Minibinder design against a plasmid antidote protein

The target was the plasmid maintenance system antidote protein of an unclassified Acidocella. The site comprised a short stretch of helix and its flanking loops, where arginines lay among neutral polar and small side chains.

Target sequence: MNAAVHPGQFLRVEVVDRHGLTVGEAADVLGVTRQALSAVLNGRASLTPDMALRFEKAFGTPLDRLLMMQTQHDIALTRSRAADLRVSAFRPKQPPQQQPNLL

Starting minibinder, 72 residues: SDPEREEAFYDAADAMRSEVKRELGISPNGLQDRRLEKKIYALVGRQWKGEIDEAEARRRIREAIRAALARQ

In silico complex, binder last:
């Protein structure tokens, strides 16, 4: 299975580059700093709901699609770290059994 | 100005800021501050001109980030 693509890579290619914008120009359109946008586009920071909504309002990129991409990326990353956690499955206790009294 | 060199400059500056934020325990999404952004680009610009070295640029970026946090 291929790793889930960070939504920033999708946004860089299909939105920013497709419109012929520099990162700074796109940041101005979105009303954010260049650094904040660059961090998302380069995969250093998560695509937040606020940033995703800005992309939808400015460029029409569906909010649901963007948040699903980020969630799928987060799932893949989280599962890759599973071996680092020292957590065992909870094993429910069985209720005490009453044995019948034998005469 | 050479667009490829200009893009490389901004990318390097943004990467250095991200590294310093990580060292200081600041969320990658945190600390959106345009005054800070301008200051960091000025510092990295001085580094690229050879006026300060990378270690000094990082030191001043840490100071700038701490000052920006105090303003929040």
């Amino acid at each position: 299975m291929n790793a889930a693509v960070h939504p920033g890579q999708f946004l860089r290619v299909e939105v920013v580059d497709r419109h012929g914008l520099t990162v700074g120009e796109a940041a101005d359109v979105l009303g954010v700093t260049r650094q904040a946008l660059s961090a998302v586009l380069n995969g250093r920071a998560s695509l937040t709901p606020d940033m995703a909504l800005r992309f939808e309002k400015a460029f029409g990129t569906p909010l649901d699609r963007l948040l699903m991409m980020q969630t799928q990326h987060d799932i893949a990353l989280t599962r890759s770290r599973a071996a680092d956690l020292r957590v065992s499955a909870f094993r429910p206790k069985q209720p005490p059994q009453q044995q019948p009294n034998l005469l | 100005s050479d667009p490829e060199r200009e893009e490389a400059f901004y990318d390097a500056a943004d990467a250095m800021r991200s590294e310093v934020k990580r060292e200081l325990g600041i969320s990658p999404n945190g600390l959106q501050d345009r005054r800070l952004e301008k200051k960091i680009y000025a510092l990295v610009g001085r580094q690229w001109k050879g006026e300060i070295d990378e270690a000094e640029a990082r030191r001043r970026i840490r100071e700038a980030i701490r000052a920006a946090l105090a303003r929040q």

Nothing was measured experimentally: all structures and effects on binding were computed.

In the starting model, Tyr10 of the binder's first helix rested against target Arg34, with which binder Asp11 and Asp14 formed salt bridges. Binder Asp14, Arg17 and Ser18 hydrogen-bonded to target Ser38, Gln35 and Arg44, respectively. The binder's following loop and second helix supplied the remaining contacts. Both chains had an arginine at position 34.

Each variant was made by mutating the reference, meaning the best binder design up to that point, and was compared with it. Mutations were carried forward only when a variant became the reference.

1. Y10W+D14P+E37K came out far behind in the prediction. The variant could not be placed reliably on the target, whereas the original residues had all contacted target Arg34. Proline may have disrupted the first helix, and lysine may have been repelled by that arginine, but their effects were not separated.

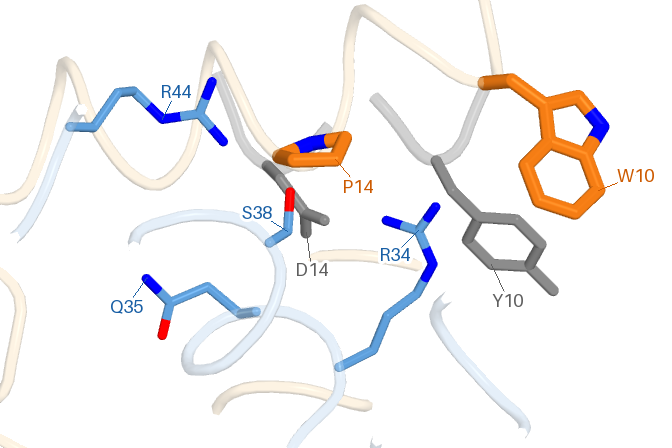
Y10W and D14P are overlaid on the reference model near target Arg34, Gln35, Ser38 and Arg44, with old side chains gray, new ones orange and target residues blue. In every panel, a dashed line is a polar contact in that particular model; only those that persist from model to model count as bonds in the text.

2. E7W+Y10E+E37Q was a far poorer predicted binder, with no dependable bound arrangement. Binder Glu7 had made no lasting contact, but Tyr10 had leaned on target Arg34, and Glu37 had hydrogen-bonded to the backbone of target Arg34 and Gln35. Disturbing either position could have contributed.

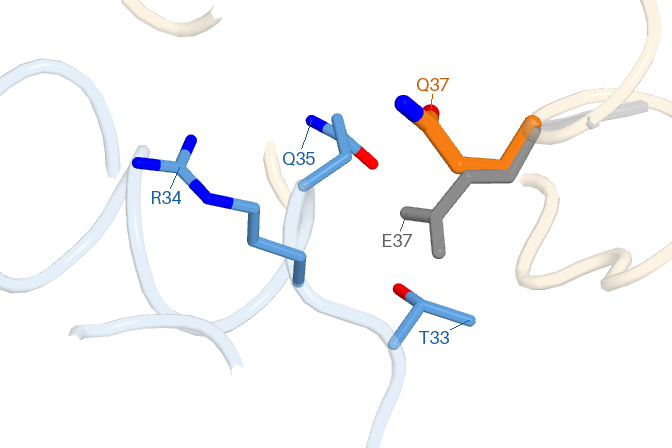
E37Q is overlaid on the reference model beside target Thr33, Arg34 and Gln35.

3. N29H was predicted to be severely damaging. Asn29, in the binder's loop, had hydrogen-bonded to the backbone of target Ser46 and touched target Thr48. With histidine there, no convincing complex emerged, perhaps because the larger ring fitted poorly against this target loop.

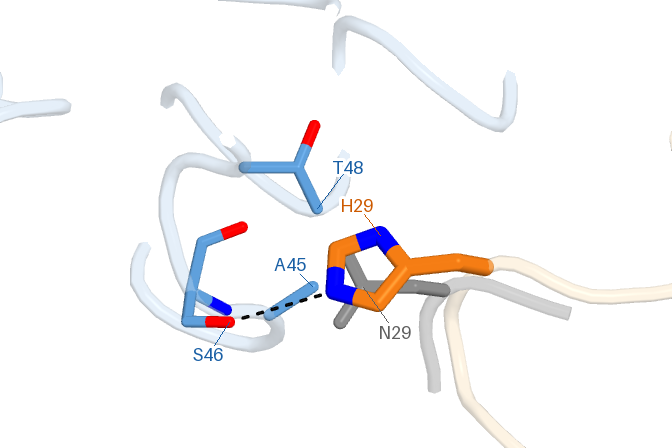
N29H is shown with target Ala45, Ser46 and Thr48.

4. N29D came out ahead in the prediction and became the reference. Asp29 lost the asparagine's contacts without forming stable replacements, and the binder shifted. Binder Arg34 gained a salt bridge to target Asp28 and contact with target Gly31 and Val32. Meanwhile, binder Asp11 and Asp14 lost their bridges to target Arg34. This exchange did not clearly explain the gain, although an acid may have suited the arginine-bearing site.

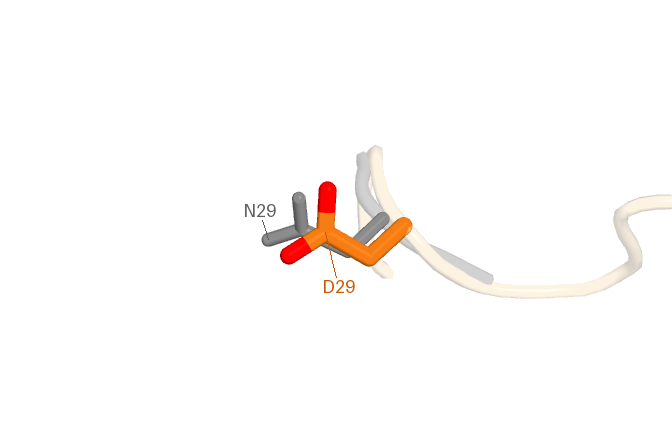
N29D is shown with the old binder superimposed on the new model and no target residue close enough to draw.

5. R17E gave a better predicted binder and was carried forward. Like the arginine before it, Glu17 in the first helix lay against target Gln35. The binder moved again, allowing its Glu7 and Asp11 to form salt bridges with target Arg34, while its own Arg34 lost packing against target Gly31, Val32 and Thr33. Reversing the charge plausibly eased the helix's approach to the target's arginines.

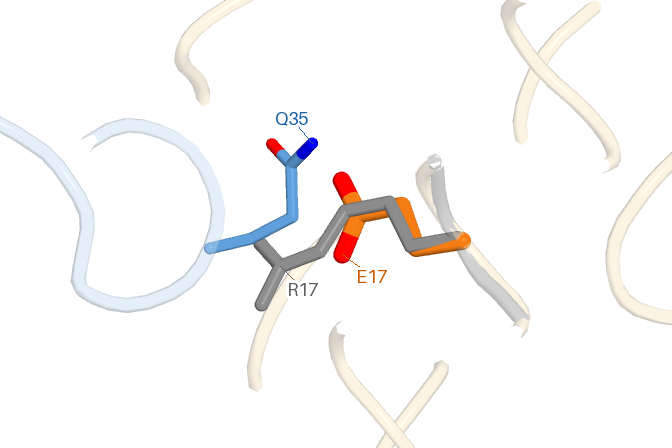
R17E is shown beside target Gln35, with the old binder superimposed on the new model.

6. A15I+S18E+K21Y was predicted to be tolerated, about level with the reference, and was not kept. In the first helix, Ile15 preserved alanine's contact with target Arg44. Glu18 retained serine's hydrogen bond to target Gln35 and added a salt bridge to target Arg44. Tyr21, however, only grazed the glutamine to which Lys21 had hydrogen-bonded. Gains and losses may have cancelled.

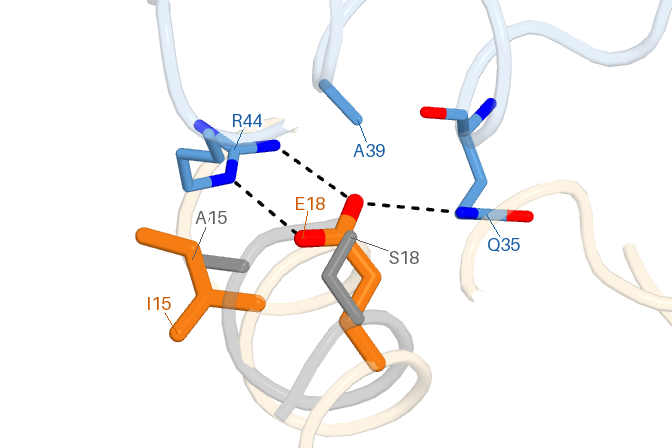
S18E and A15I are shown with target Gln35, Ala39 and Arg44.

7. P3A+S27K+E37D was predicted to be advantageous and became the reference. Binder positions 3, in the first helix, and 27, in the loop, had no persistent target contact before or after. In the second helix, the shorter Asp37 gave up glutamate's hydrogen bonds to the backbone of target Arg34 and Gln35, merely brushing target Thr33 and Gln35. The contacts did not account for the improvement, and no individual mutation could be credited.

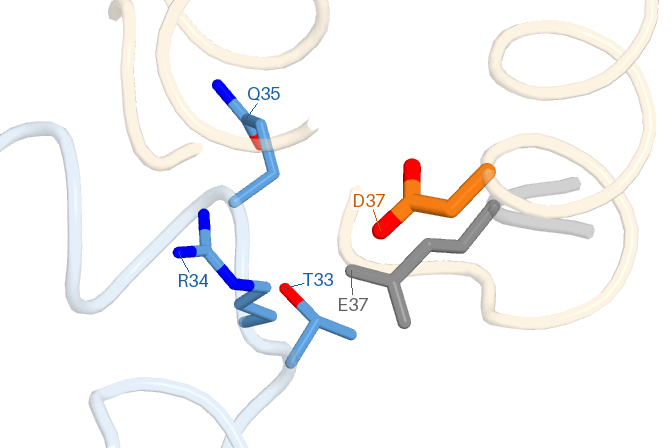
E37D is shown with target Thr33, Arg34 and Gln35.

8. With D14L+A15Y+S18W, the design fell far behind in the prediction, and its placement became uncertain. Binder Asp14 had paired with target Arg34, Ala15 had touched target Arg44, and Ser18 had hydrogen-bonded to target Gln35 and Arg44. Bulky, largely hydrophobic replacements probably crowded this polar surface while removing a useful charge.

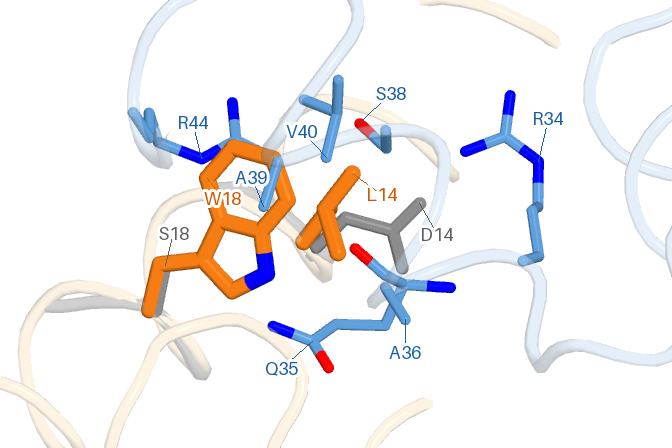
D14L and S18W are overlaid on the reference model near target Arg34, Gln35, Ser38 and Arg44.

9. K21F+D29G+D37S made a much poorer predicted binder. Phe21 lost lysine's hydrogen bond to target Gln35. Binder Asp29 had by now settled against target Ala36 and Ala45, whereas Gly29 only skimmed the surface. Ser37 gained a hydrogen bond to target Gln35, but binder Ser18 and Pro28 lost theirs. A disturbed network around that glutamine, or a more flexible loop, may have been responsible.

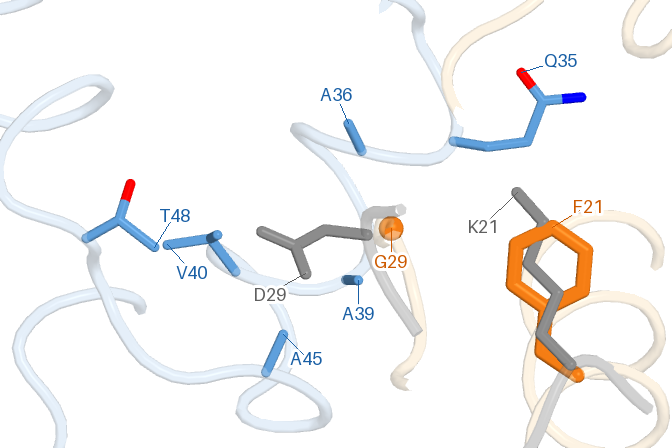
D29G and K21F are shown near target Gln35, Ala36, Ala39 and Ala45.

10. S18E+P28Y+D37S was strongly damaging in the prediction. Glu18 exchanged serine's hydrogen bonds for a salt bridge to target Arg44. In the loop, Tyr28 covered target Ala36, Ala39 and Ala45 but lacked proline's backbone hydrogen bond to target Gln35, and Ser37 remained peripheral. Since S18E had been tolerated in variant 6, the other mutations or the combination seemed likelier causes.

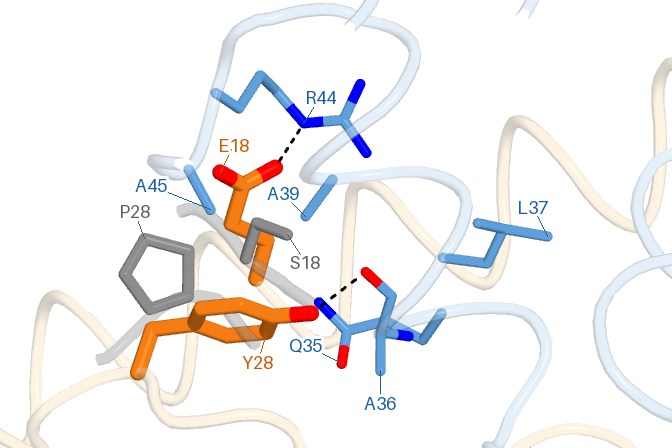
P28Y and S18E are shown near target Gln35, Ala36, Ala39, Arg44 and Ala45.

11. E7A+E17K+S18F came out far behind in the prediction, yielding no trustworthy complex. Ala7 removed an acid that had paired with target Arg34, and Phe18 could not reproduce serine's hydrogen bonds to target Gln35 and Arg44. Lys17 restored a positive charge beside target Gln35, which variant 5 suggested was unfavorable. Any of these could have contributed.

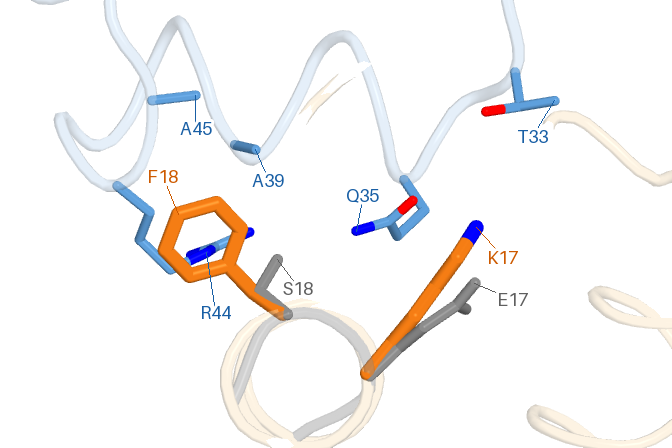
S18F and E17K are overlaid on the reference model near target Thr33, Gln35, Ala39 and Arg44.

12. Y10D+K21R+G30K produced a far poorer predicted binder. Asp10 scarcely reached target Arg34, against which tyrosine had rested. Arg21 kept a hydrogen bond to target Gln35, while Lys30 in the loop lost glycine's faint contact with it. The binder shifted, and its Glu7, Asp11 and Asp14 all lost their bridges to target Arg34, with Asp14 turning to target Asn42 and Arg44. Losing the ring may have loosened the helix's position, though this variant did not isolate that effect.

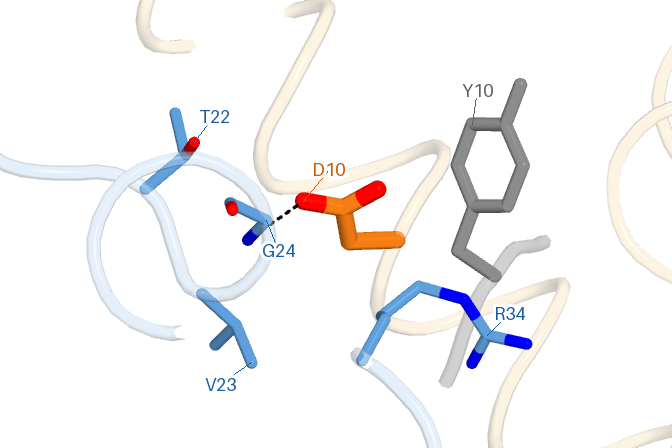
Y10D is shown with target Thr22, Val23, Gly24 and Arg34.

13. Q32V was predicted to be severely damaging. Gln32, in the binder's loop, had hydrogen-bonded to the backbone of target Thr33 and lain against target Thr33 and Ala36. Valine retained only the packing against the threonine, and binder Ser18 lost its bond to target Arg44. Glutamine's reach and polar amide both appeared useful here.

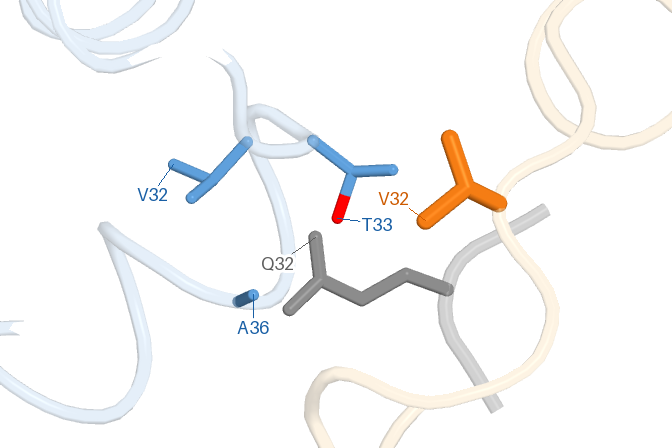
Q32V is shown with target Val32, Thr33 and Ala36.

14. D11Q came out behind in the prediction. This first-helix position traded its salt bridge with target Arg34 for a hydrogen bond to target Asn42. The neutral interaction apparently did not compensate for the lost charge pair.

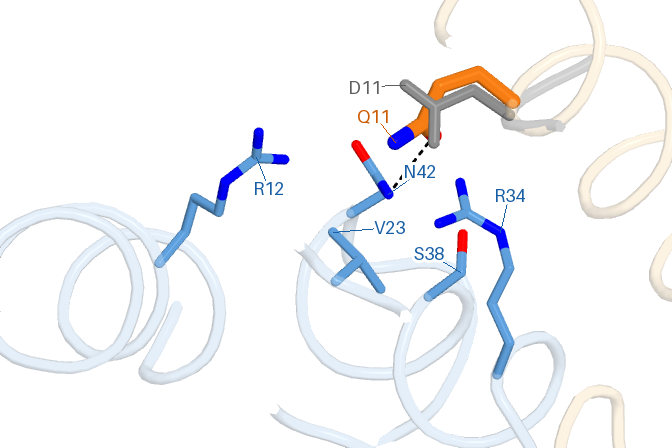
D11Q is shown near target Arg12, Arg34, Ser38 and Asn42.

15. D14S was a poorer predicted binder. Serine still touched target Gln35 but lost aspartate's salt bridge to target Arg34 and its contact with target Ser38. A new bridge from binder Asp11 to target Arg12 seemed insufficient, again pointing to the value of acids around target Arg34.

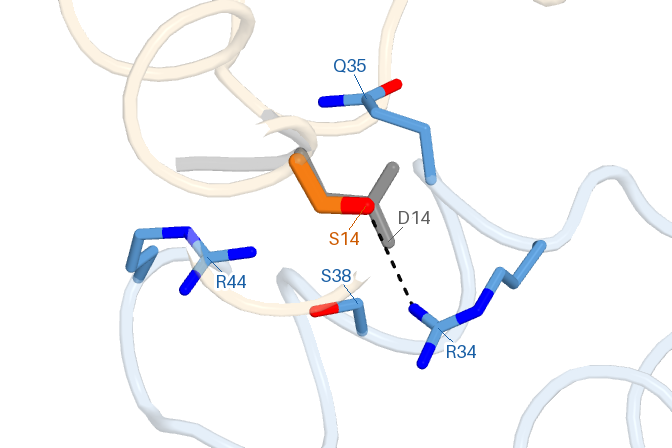
D14S is shown with target Arg34, Gln35, Ser38 and Arg44.

16. Y10N was predicted to be damaging. Asn10 hydrogen-bonded to target Arg34 and touched target Val23, but the binder shifted and, despite new contacts elsewhere, its Glu7 and Asp11 lost their bridges to that arginine. As in variant 12, the tyrosine ring may have been needed to hold the arginine within reach of the acids.

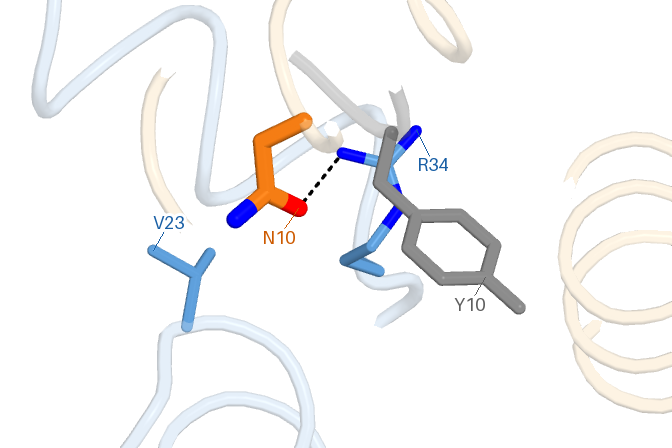
Y10N is shown with target Val23 and Arg34.

17. P28L came out about even in the prediction and was not adopted. Leucine preserved the loop's backbone hydrogen bond to target Gln35 and its contact with target Arg44, and also reached target Ala39 and Ala45. Together with variant 10, this suggested that the backbone bond mattered more than extra hydrophobic contact.

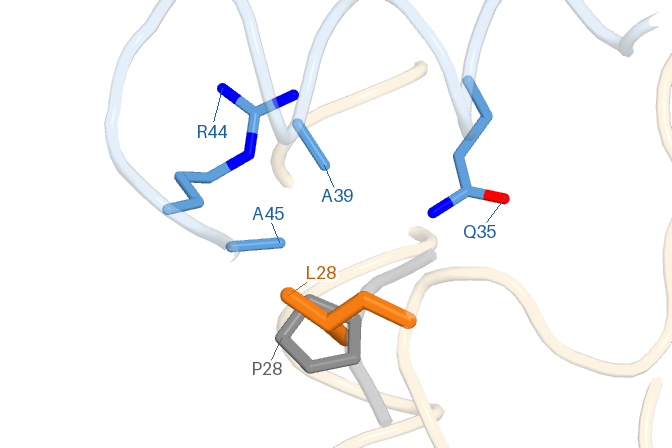
P28L is shown with target Gln35, Ala39, Arg44 and Ala45.

18. D11T+Q32H+D37G left the design far behind in the prediction, without a well-defined binding mode. It removed an acid paired with target Arg34 and the glutamine bonded to target Thr33, both at positions already sensitive to single mutations. Glycine may also have destabilized the second helix.

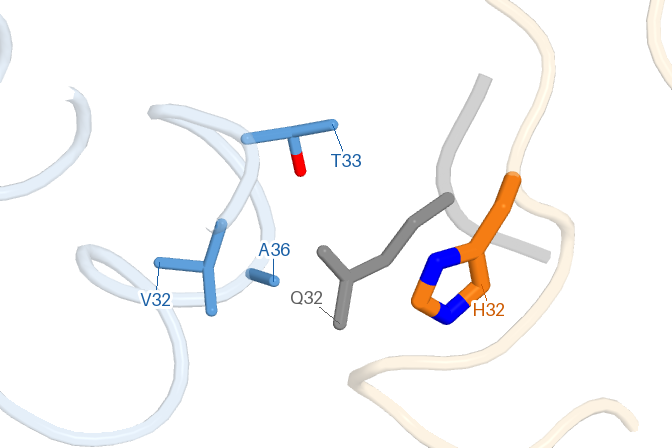
Q32H is overlaid on the reference model beside target Val32, Thr33 and Ala36.

19. R34M was predicted to be tolerated, with no clear change, so the reference stood. In the binder's second helix, methionine replaced arginine's hydrogen bond to the backbone of target Val32 with packing against target Thr33. Binder Glu7 also gained contact with target Thr22. A positive charge at this binder position therefore seemed dispensable.

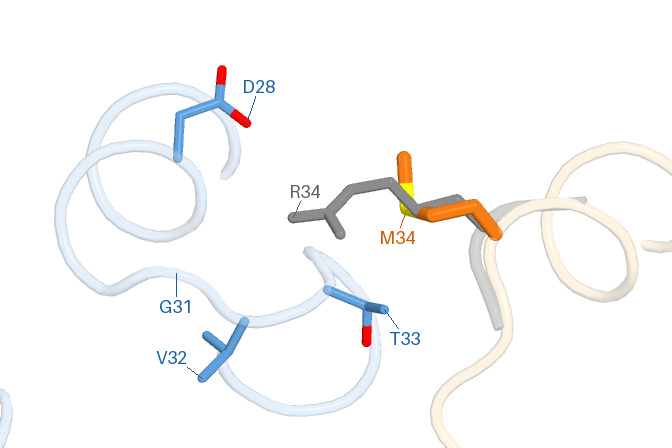
Binder mutation R34M is shown with target Asp28, Gly31, Val32 and Thr33.

The best design overall was variant 7, carrying P3A+R17E+S27K+N29D+E37D. It came out far ahead of the starting design in the prediction, and its interface was modelled with confidence.

Final sequence: SDAEREEAFYDAADAMESEVKRELGIKPDGLQDRRLDKKIYALVGRQWKGEIDEAEARRRIREAIRAALARQ

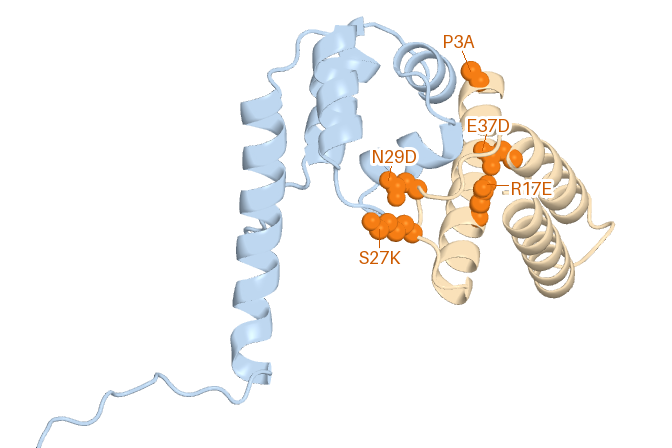
The final complex is shown with the target pale blue, the binder pale orange and side chains that differ from the start as orange spheres.

The predictions favored an acidic first helix on the binder, with Glu7, Asp11 and Asp14 around target Arg34, aromatic Tyr10 alongside, and glutamate rather than arginine at position 17. Target Gln35 was held by hydrogen bonds from binder Ser18, Lys21 and the backbone of residue 28, where proline or leucine served. Binder Ala15, Ser18 and Pro28 met target Arg44. In the binder's loop, the predictions preferred compact, acidic Asp29 and a Gln32 able to reach the backbone of target Thr33, while binder position 34 accepted arginine or methionine.

The changes to avoid in the binder, on these predictions, were neutralizing Asp11 or Asp14, replacing Tyr10 with a small polar residue, and placing histidine at 29 or valine at 32. Aromatic residues at 18 and loss of the acid at 37 also looked unfavorable, although they were tested only alongside other mutations.